The target is YfkJ, a low molecular weight protein-tyrosine-phosphatase from Bacillus subtilis. The site combines a helical surface bearing charged and small polar side chains with loops that offer glycine backbone and hydrophobic groups. The binder is an 89-residue helical minibinder.

Target sequence: MISVLFVCLGNICRSPMAEAIFRDLAAKKGLEGKIKADSAGIGGWHIGNPPHEGTQEILRREGISFDGMLARQVSEQDLDDFDYIIAMDAENIGSLRSMAGFKNTSHIKRLLDYVEDSDLADVPDPYYTGNFEEVCQLIKTGCEQLLASIQKEKQL

Starting binder: QNFYSLYIDEYREFTRAFKHASDSDVEAVVDKLVEIFGEEFLEAVEDIEDPEERLAYIAAMAIHNEKAMAILRELVREYYRHHGHHHHR

Backbone model:
């Protein structure tokens, strides 16, 4: 079982959207028995809350389930337990690397690192910008390329 | 509940100051942080290829240590002195 953890600041906007979209893509490719997804936040402000309403609206429009998704805080154990740790921006990466101590962090990357010709390096935080549509488009493209990369690397 | 909720504004201020600092100023800051965190910190910094990720890592390490915070606050003060007084040169 290949495990993927999506990480953003609060775990209510970007990372639950990425988790849900990625899980749906994997299921559509018949990979739900081989790849699992989860998400977590750098901060703990929203622990126990469902995805932000803006994320829920996007997922409902796309026909993608977010049932049972609740915010949680990323832990040091997560850094050992997941094969791929996928952050939304460089600040998330800095926080995750600091949590790792001096362990290997080669499995920790930004989502848009998987997009060869991306105009942006970071997925913007719609909690502050309000633009959930822009985030949705970046996450769809990033998740498609991430899944393709995982399939190639793991020979799926 | 966590350091990032307490220090998010200062974390961002550090990364802004780093973008405008000279290479020698950044090297001096890193040298001082090595005295706090050890040579393993220098190795970790050098292993990060992306400049933005590297600076974010340095700032993230600093917010967990009062001495490191003081060093980065001085970098911010130097940035303000130069850009507040010399921005219109």
């Amino acid at each position: 079982m290949i495990s993927v953890l999506f990480v953003c600041l609060g775990n209510i906007c970007r990372s639950p959207m990425a988790e849900a979209i990625f899980r749906d893509l994997a299921a559509k490719k018949g990979l739900e028995g081989k790849i699992k997804a989860d998400s977590a936040g750098i901060g703990g402000w929203h622990i126990g809350n469902p995805p932000h309403e803006g994320t829920q609206e996007i997922l409902r429009r796309e026909g993608i389930s977010f049932d049972g998704m609740l915010a949680r805080q990323v832990s040091e154990q997560d850094l050992d337990d997941f094969d791929y740790i996928i952050a939304m921006d460089a600040e998330n990466i800095g926080s995750l690397r600091s949590m790792a101590g001096f362990k290997n962090t080669s499995h920790i990357k930004r989502l848009l690192d998987y997009v060869e010709d991306s105009d942006l390096a970071d997925v913007p935080d719609p909690y502050y910008t309000g633009n959930f549509e822009e985030v949705c488009q970046l996450i769809k493209t990033g998740c498609e390329q991430l899944l393709a990369s995982i399939q190639k690397e793991k020979q799926l | 509940q966590n350091f990032y909720s307490l220090y998010i504004d200062e974390y961002r201020e550090f990364t802004r100051a780093f973008k405008h600092a000279s290479d020698s100023d950044v090297e001096a800051v890193v040298d001082k942080l090595v005295e706090i965190f050890g040579e393993e910190f220098l190795e970790a910094v050098e292993d990060i290829e992306d400049p933005e990720e590297r600076l974010a890592y340095i700032a993230a390490m600093a917010i967990h240590n009062e001495k490191a915070m003081a060093i980065l606050r001085e970098l911010v003060r130097e940035y303000y002195r130069h850009h507040g007084h010399h921005h219109h040169r």

At the start, binder helix 1 lies against target Ile42, Glu91 and Ser95, and helix 3 meets target Phe102. Helix 4 runs along the target from Ala90 to Ser98 and reaches its Arg110.

All structures and outcomes here come from computation, with nothing measured at the bench. Each step mutates the working design, meaning the best binder so far, and is compared with it.

## Step 1: Positions 4 and 40

Q: What do Tyr4→Leu and Glu40→Met do together?

A: Computed binding probably goes down, and the starting design stays. Tyr4 rests against target Ile42 and Ser95 and hydrogen-bonds to the serine, whereas Leu4 keeps only Ile42. Met40 meets target Phe102, as the glutamate does. Leucine may cover this patch less well than a ring, though the paired mutations leave the cause uncertain.

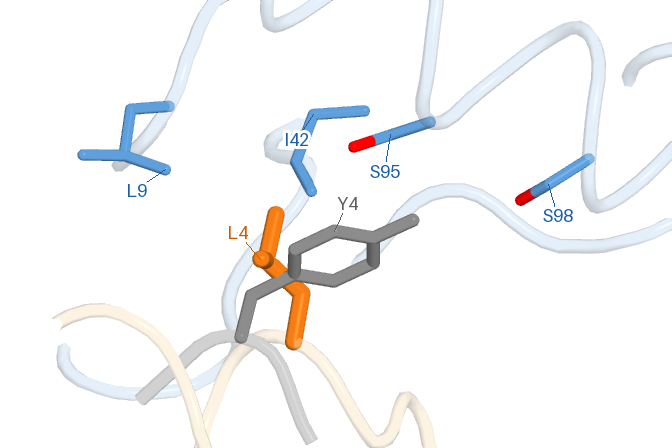
Tyr4→Leu, with the old side chain in gray, the new one in orange, and target Leu9, Ile42, Ser95 and Ser98 in blue. Each close-up shows one of several predicted models, with close polar atoms joined by dashes; the text follows the consensus of the predictions, so the two can differ.

## Step 2: Position 5

Q: How does Ser5→Asp in helix 1 fare?

A: It is predicted to bind slightly more tightly, and Asp5 enters the working design. Serine only grazes target Trp45. Aspartate lies against that residue and hydrogen-bonds to the backbone of target Gly44, while binder Asn2 picks up target Ile42 and Gln73. A carboxylate is a good partner for a backbone NH, which may explain the small gain.

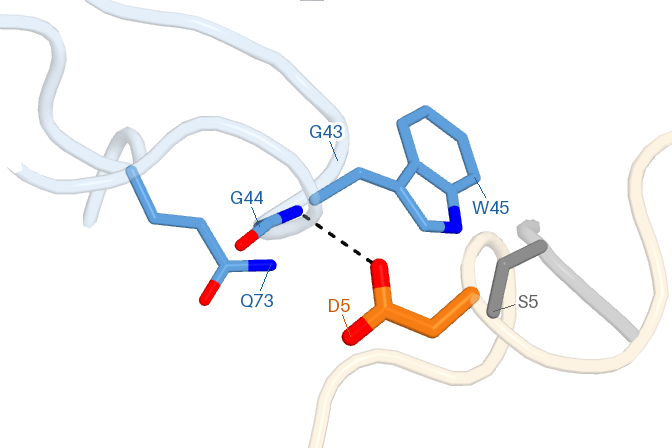
Ser5→Asp beside target Gly43, Gly44, Trp45 and Gln73.

## Step 3: Position 52

Q: What follows from Glu52→Ser in helix 4?

A: Predicted binding is essentially unchanged, so Glu52 stays. The glutamate sits near the like charge of target Asp122, while serine just brushes target Ala90. Any relief from repulsion seems too small to matter, or is offset by contacts shifting elsewhere.

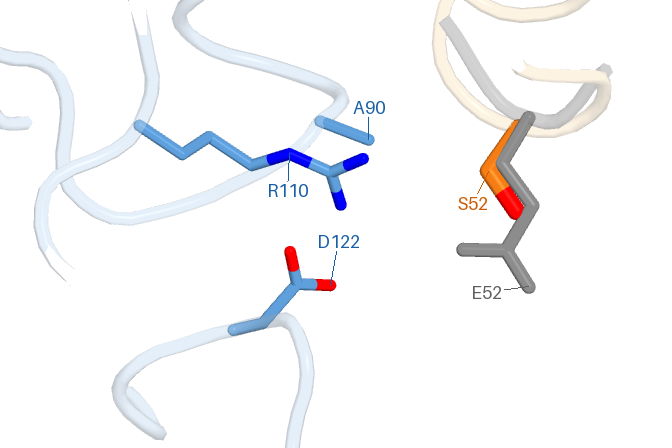
Glu52→Ser with target Ala90, Arg110 and Asp122.

## Step 4: Position 64

Q: What is the effect of His64→Gln, further along helix 4?

A: The mutation is predicted to be harmless but no real help, and it is not adopted here. Histidine scarcely reaches target Ser98, whereas the glutamine amide hydrogen-bonds to it. Meanwhile, binder Asn2 lets go of target Ile42 and Gln73. A new hydrogen bond need not bring a net gain.

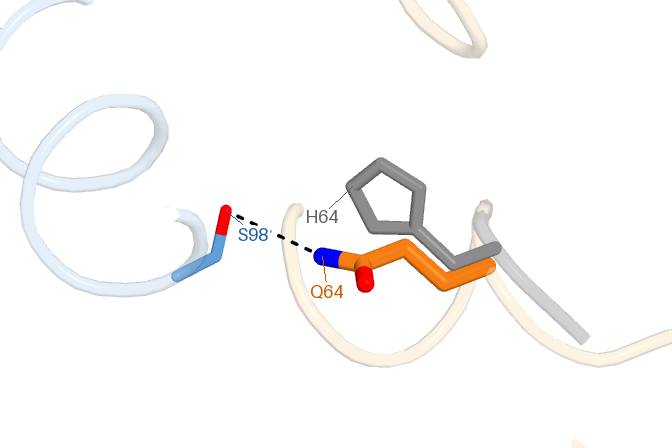
His64→Gln next to target Ser98.

## Step 5: Positions 2, 41 and 57

Q: What happens with Asn2→Thr, Phe41→Val and Tyr57→Leu?

A: Computed binding goes down sharply, and all are discarded. In the working design, Asn2 touches target Ile42 and Gln73, Phe41 meets target Phe102, and Tyr57 lies across target Arg97 and Ser98. The variant cannot be placed reliably on the target, so its contacts are unknown. Trading aromatic rings for smaller side chains plausibly removes important packing, but no single mutation can be blamed.

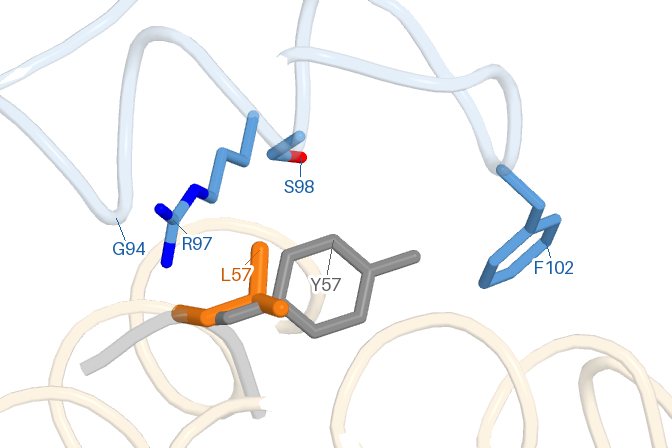
Tyr57→Leu with target Gly94, Arg97, Ser98 and Phe102.

## Step 6: Positions 2, 5 and 11

Q: How does the binder respond to Asn2→Tyr, Asp5→Thr and Tyr11→Arg?

A: It is predicted to bind more weakly, so the working design stands. Tyr2 finds no lasting partner, and Thr5 loses the bond to target Gly44 and only skims Trp45. Arg11 keeps the tyrosine's bond to the backbone of target Glu91 and adds one to Ser95, but gives up the packing on Glu91. Binder Tyr4 also leaves target Ile42 and Ser95. New contacts between binder Gln1 and target Trp45 apparently do not compensate.

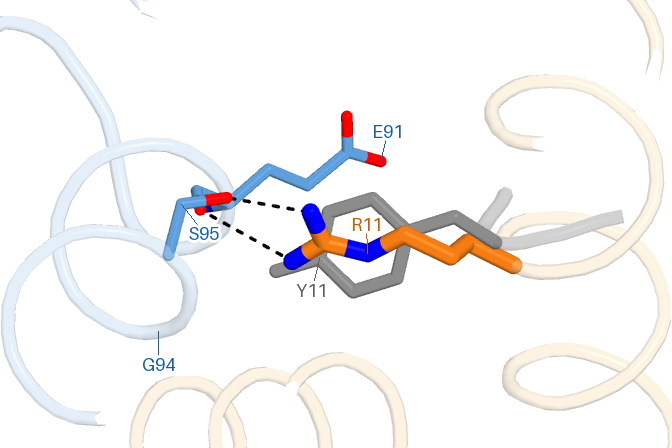
Tyr11→Arg with target Glu91, Gly94 and Ser95.

## Step 7: Position 5

Q: What does Asp5→Val do by itself?

A: Predicted binding is reduced, and Asp5 is retained. Valine's side chain cannot hydrogen-bond to target Gly44 and hardly reaches Trp45. Binder Asn2 also shifts from target Ile42 and Gln73 to Trp45. This loop appears to suit a polar partner better than a branched hydrocarbon.

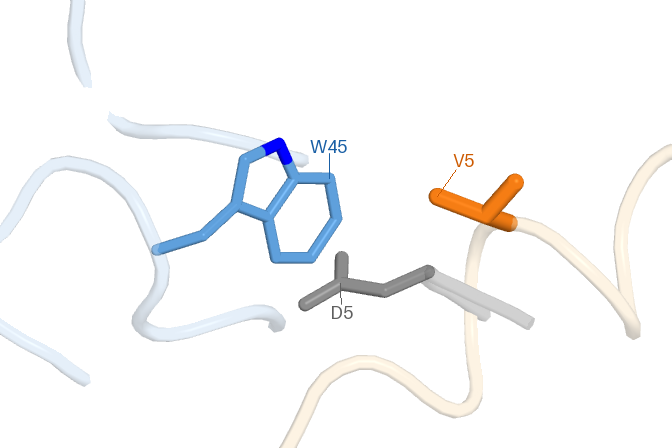
Asp5→Val near target Trp45, with the old binder laid onto the new pose.

## Step 8: Positions 5 and 57

Q: What comes of pairing Asp5→Tyr with Tyr57→Glu?

A: The pair is computed to be highly unfavorable and is dropped. No dependable arrangement of the complex emerges. A bulky ring may not fit where Asp5 meets target Gly44 and Trp45. Glu57 could in principle pair with target Arg97, but it lacks the broad face that tyrosine lays over Arg97 and Ser98. Either mutation, or both, could be responsible.

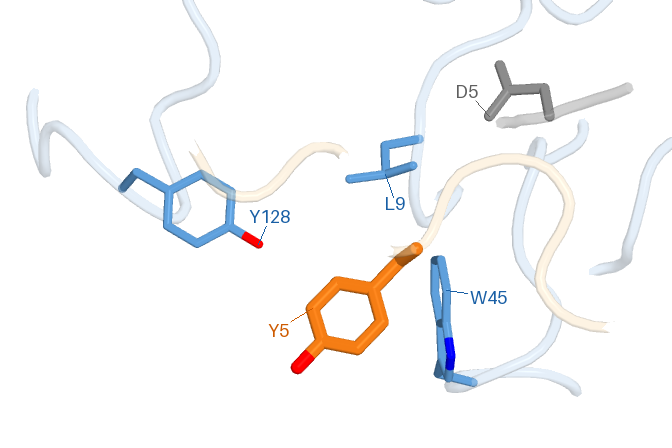
Asp5→Tyr near target Leu9, Trp45 and Tyr128, with the old binder superimposed on the new pose.

## Step 9: Position 5

Q: How does Asp5→Gly compare with the working design?

A: Computed binding goes down, so aspartate stays. Glycine makes only glancing contact with target Gly43 and Trp45, and the bond to Gly44 is gone. Further along helix 1, binder Tyr11 and Thr15 lose hydrogen bonds to target Glu91. Beyond removing a side chain, glycine may loosen the helix.

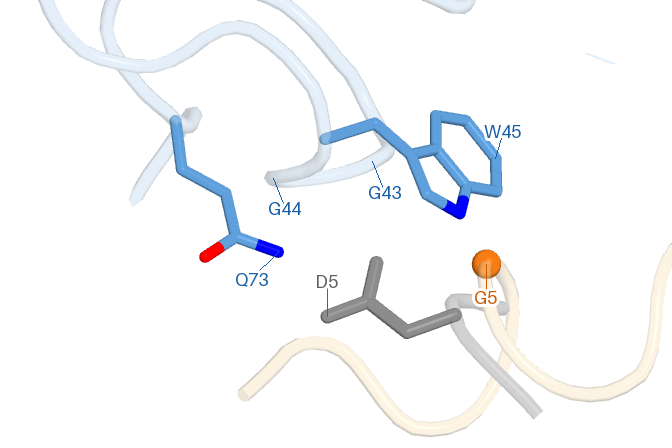
Asp5→Gly beside target Gly43, Gly44, Trp45 and Gln73.

## Step 10: Positions 12, 15 and 41

Q: What is the result of Arg12→Lys, Thr15→Ser and Phe41→Val?

A: The variant is predicted to bind far more weakly and is set aside. Beforehand, Arg12 forms a salt bridge with target Glu91 and both lies against and hydrogen-bonds to Tyr128. Thr15 also bonds to target Glu91, and Phe41 meets target Phe102. Afterward, the pose is too uncertain to read. Phe41→Val is shared with step 5, which makes it a suspect, but losing arginine's flat guanidinium group could matter too.

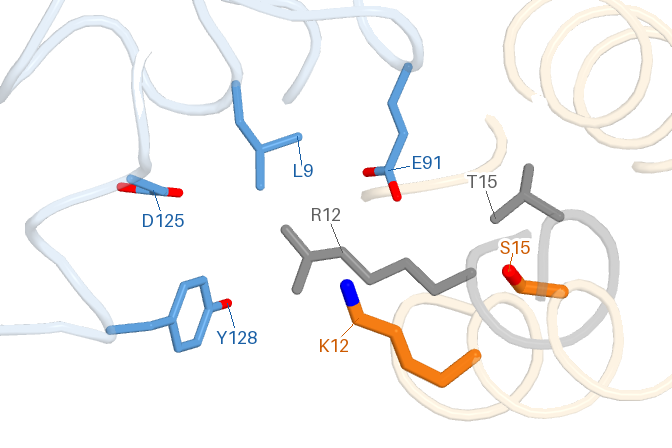
Arg12→Lys and Thr15→Ser with target Leu9, Glu91, Asp125 and Tyr128.

## Step 11: Position 5

Q: Where does Asp5→Ile lead?

A: It is predicted to be harmful and is not kept. Isoleucine settles against target Gly43, Gly44 and Trp45 but makes no backbone hydrogen bond, and binder Asn2 loses target Ile42 and Gln73. With valine, glycine and isoleucine plainly behind aspartate, and serine only slightly so, a small polar side chain seems to matter more here than extra packing.

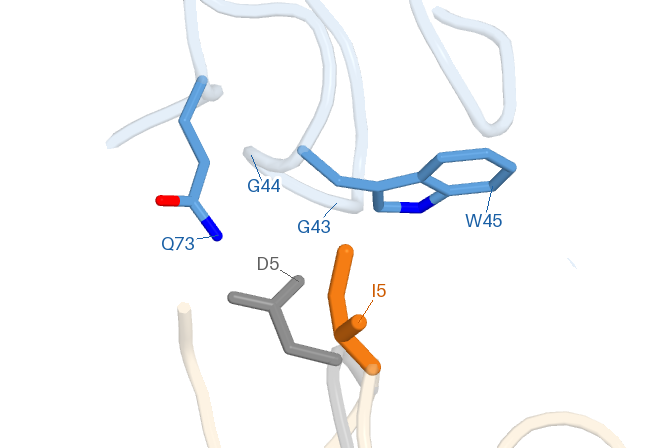
Asp5→Ile with target Gly43, Gly44, Trp45 and Gln73.

## Step 12: Positions 4, 64 and 89

Q: How do Tyr4→Phe, His64→Gln and Arg89→Gln fare together?

A: Predicted binding is improved, and all three join the working design. Phe4 keeps a ring against target Ile42 and Ser95 without the tyrosine's hydrogen bond, suggesting that the hydroxyl is dispensable. Gln64 again bonds to target Ser98, while position 89 has no stable target contact before or after. Binder Asp5 gains a bond to target Gln73 and loses its packing on Trp45. His64→Gln alone is neutral in step 4, so the gain presumably involves the other mutations or the combination.

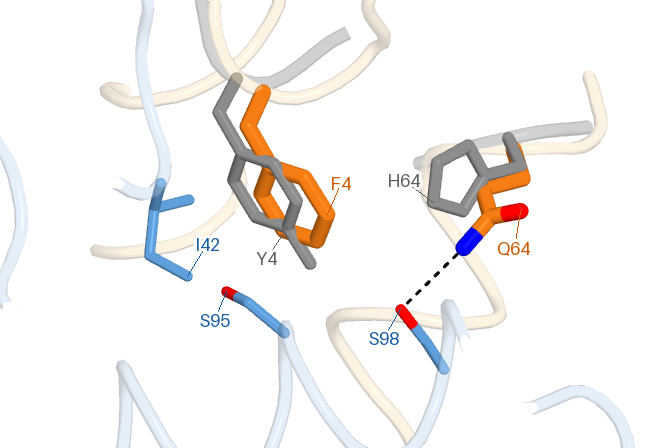
Tyr4→Phe and His64→Gln with target Ile42, Ser95 and Ser98.

## Step 13: Positions 8, 12 and 41

Q: What do Ile8→Leu, Arg12→Leu and Phe41→Trp bring?

A: The set is computed to be unfavorable and is left behind. Leu8 preserves contact with target Leu9 and Trp45, as Trp41 does with target Phe102. Leu12 touches target Glu91 but gives up the salt bridge and the hold on Tyr128. That loss is a plausible cause, even though binder Lys19 now pairs with target Glu91. The larger Trp41 may also contribute, since binder Met61 comes away from target Phe102.

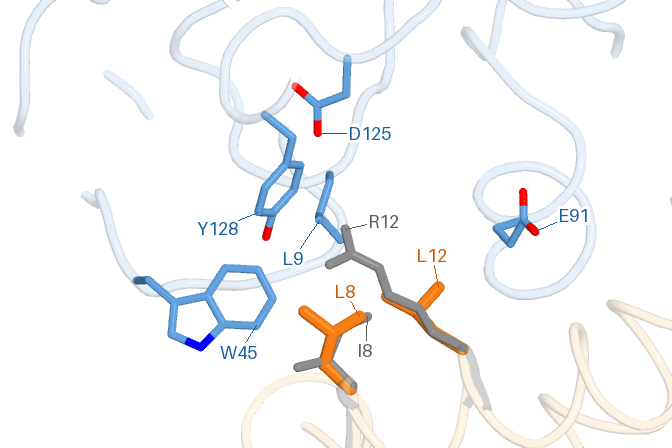
Arg12→Leu and Ile8→Leu among target Leu9, Trp45, Glu91, Asp125 and Tyr128.

## Step 14: Positions 18 and 31

Q: What happens with Phe18→Leu in helix 1 and Asp31→Glu in helix 2?

A: Computed binding goes up slightly, and both are carried forward. Neither position touches the target consistently in either form, and binder Thr15 loses its bond to target Glu91. The contacts do not explain this gain.

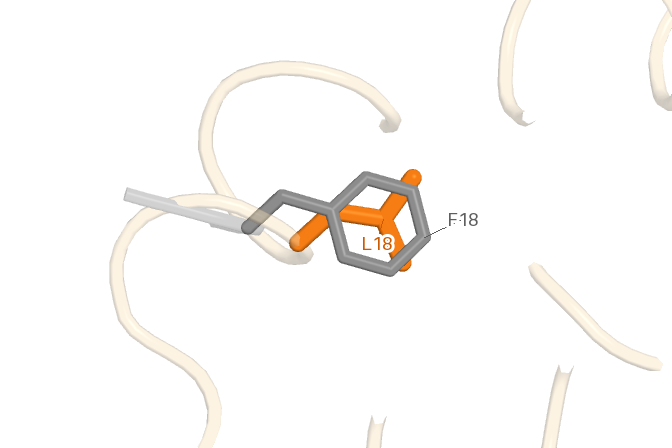
Phe18→Leu, with no target residue near enough to be drawn.

## Step 15: Positions 2, 37 and 64

Q: What is the effect of Asn2→Phe, Phe37→Ser and Gln64→Asn?

A: Predicted binding is reduced, and the working design stands. Phe2 keeps target Gln73 and adds Val74 and Met99. However, the shorter Asn64 no longer reaches target Ser98, and Ser37 loses a faint contact with target Phe102, which also parts from binder Phe41 and Met61. Phe37 may support that hydrophobic cluster, although this step does not isolate it.

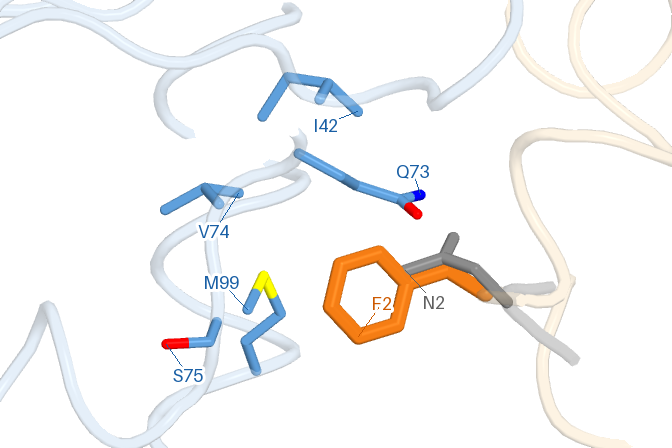
Asn2→Phe with target Ile42, Gln73, Val74, Ser75 and Met99.

## The resulting design

The best design is the one from step 14, carrying Tyr4→Phe, Ser5→Asp, Phe18→Leu, Asp31→Glu, His64→Gln and Arg89→Gln. It is predicted to bind far more tightly than the start, with a confidently modelled interface.

Final binder: QNFFDLYIDEYREFTRALKHASDSDVEAVVEKLVEIFGEEFLEAVEDIEDPEERLAYIAAMAIQNEKAMAILRELVREYYRHHGHHHHQ

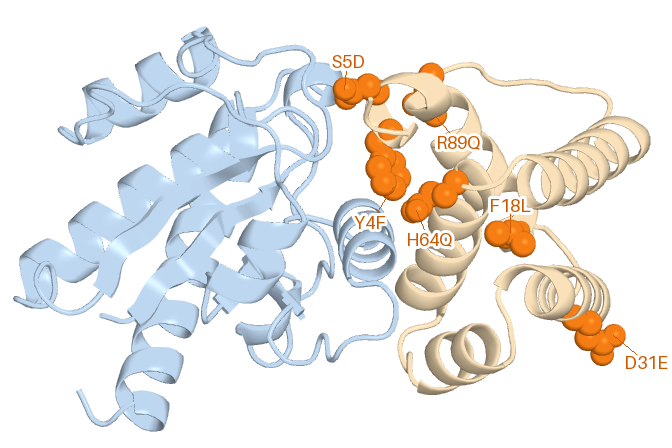
The whole final complex, with the target in pale blue, the binder in pale orange, and side chains that differ from the start as orange spheres.

## What YfkJ wants from a binder

The clearest preference is at binder position 5, where the predictions favor aspartate, hydrogen-bonded to the target's Gly44 backbone and to its Gln73. Elsewhere on helix 1, the evidence comes from combined mutations. It favors a ring at position 4 against target Ile42 and Ser95, tyrosine at 11 against target Glu91, and arginine at 12 spanning target Glu91 and Tyr128. Binder Ile8 supplies hydrophobic contact with target Leu9 and Trp45.

Across the rest of the site, the favored designs keep binder Phe41 and Met61 against target Phe102, and binder Tyr57 over target Arg97 and Ser98. Binder Asp50 and Glu53 form salt bridges with target Arg110, and Glu53 also with target Arg97, though no step tests these acids. Binder position 52 tolerates glutamate or serine, and position 64 histidine or glutamine.

The predictions argue against valine, isoleucine or glycine at binder position 5. More tentatively, they argue against replacing the binder's Arg12 or removing its aromatic rings at 41 and 57: every variant with a large drop in computed binding lacks one of those rings.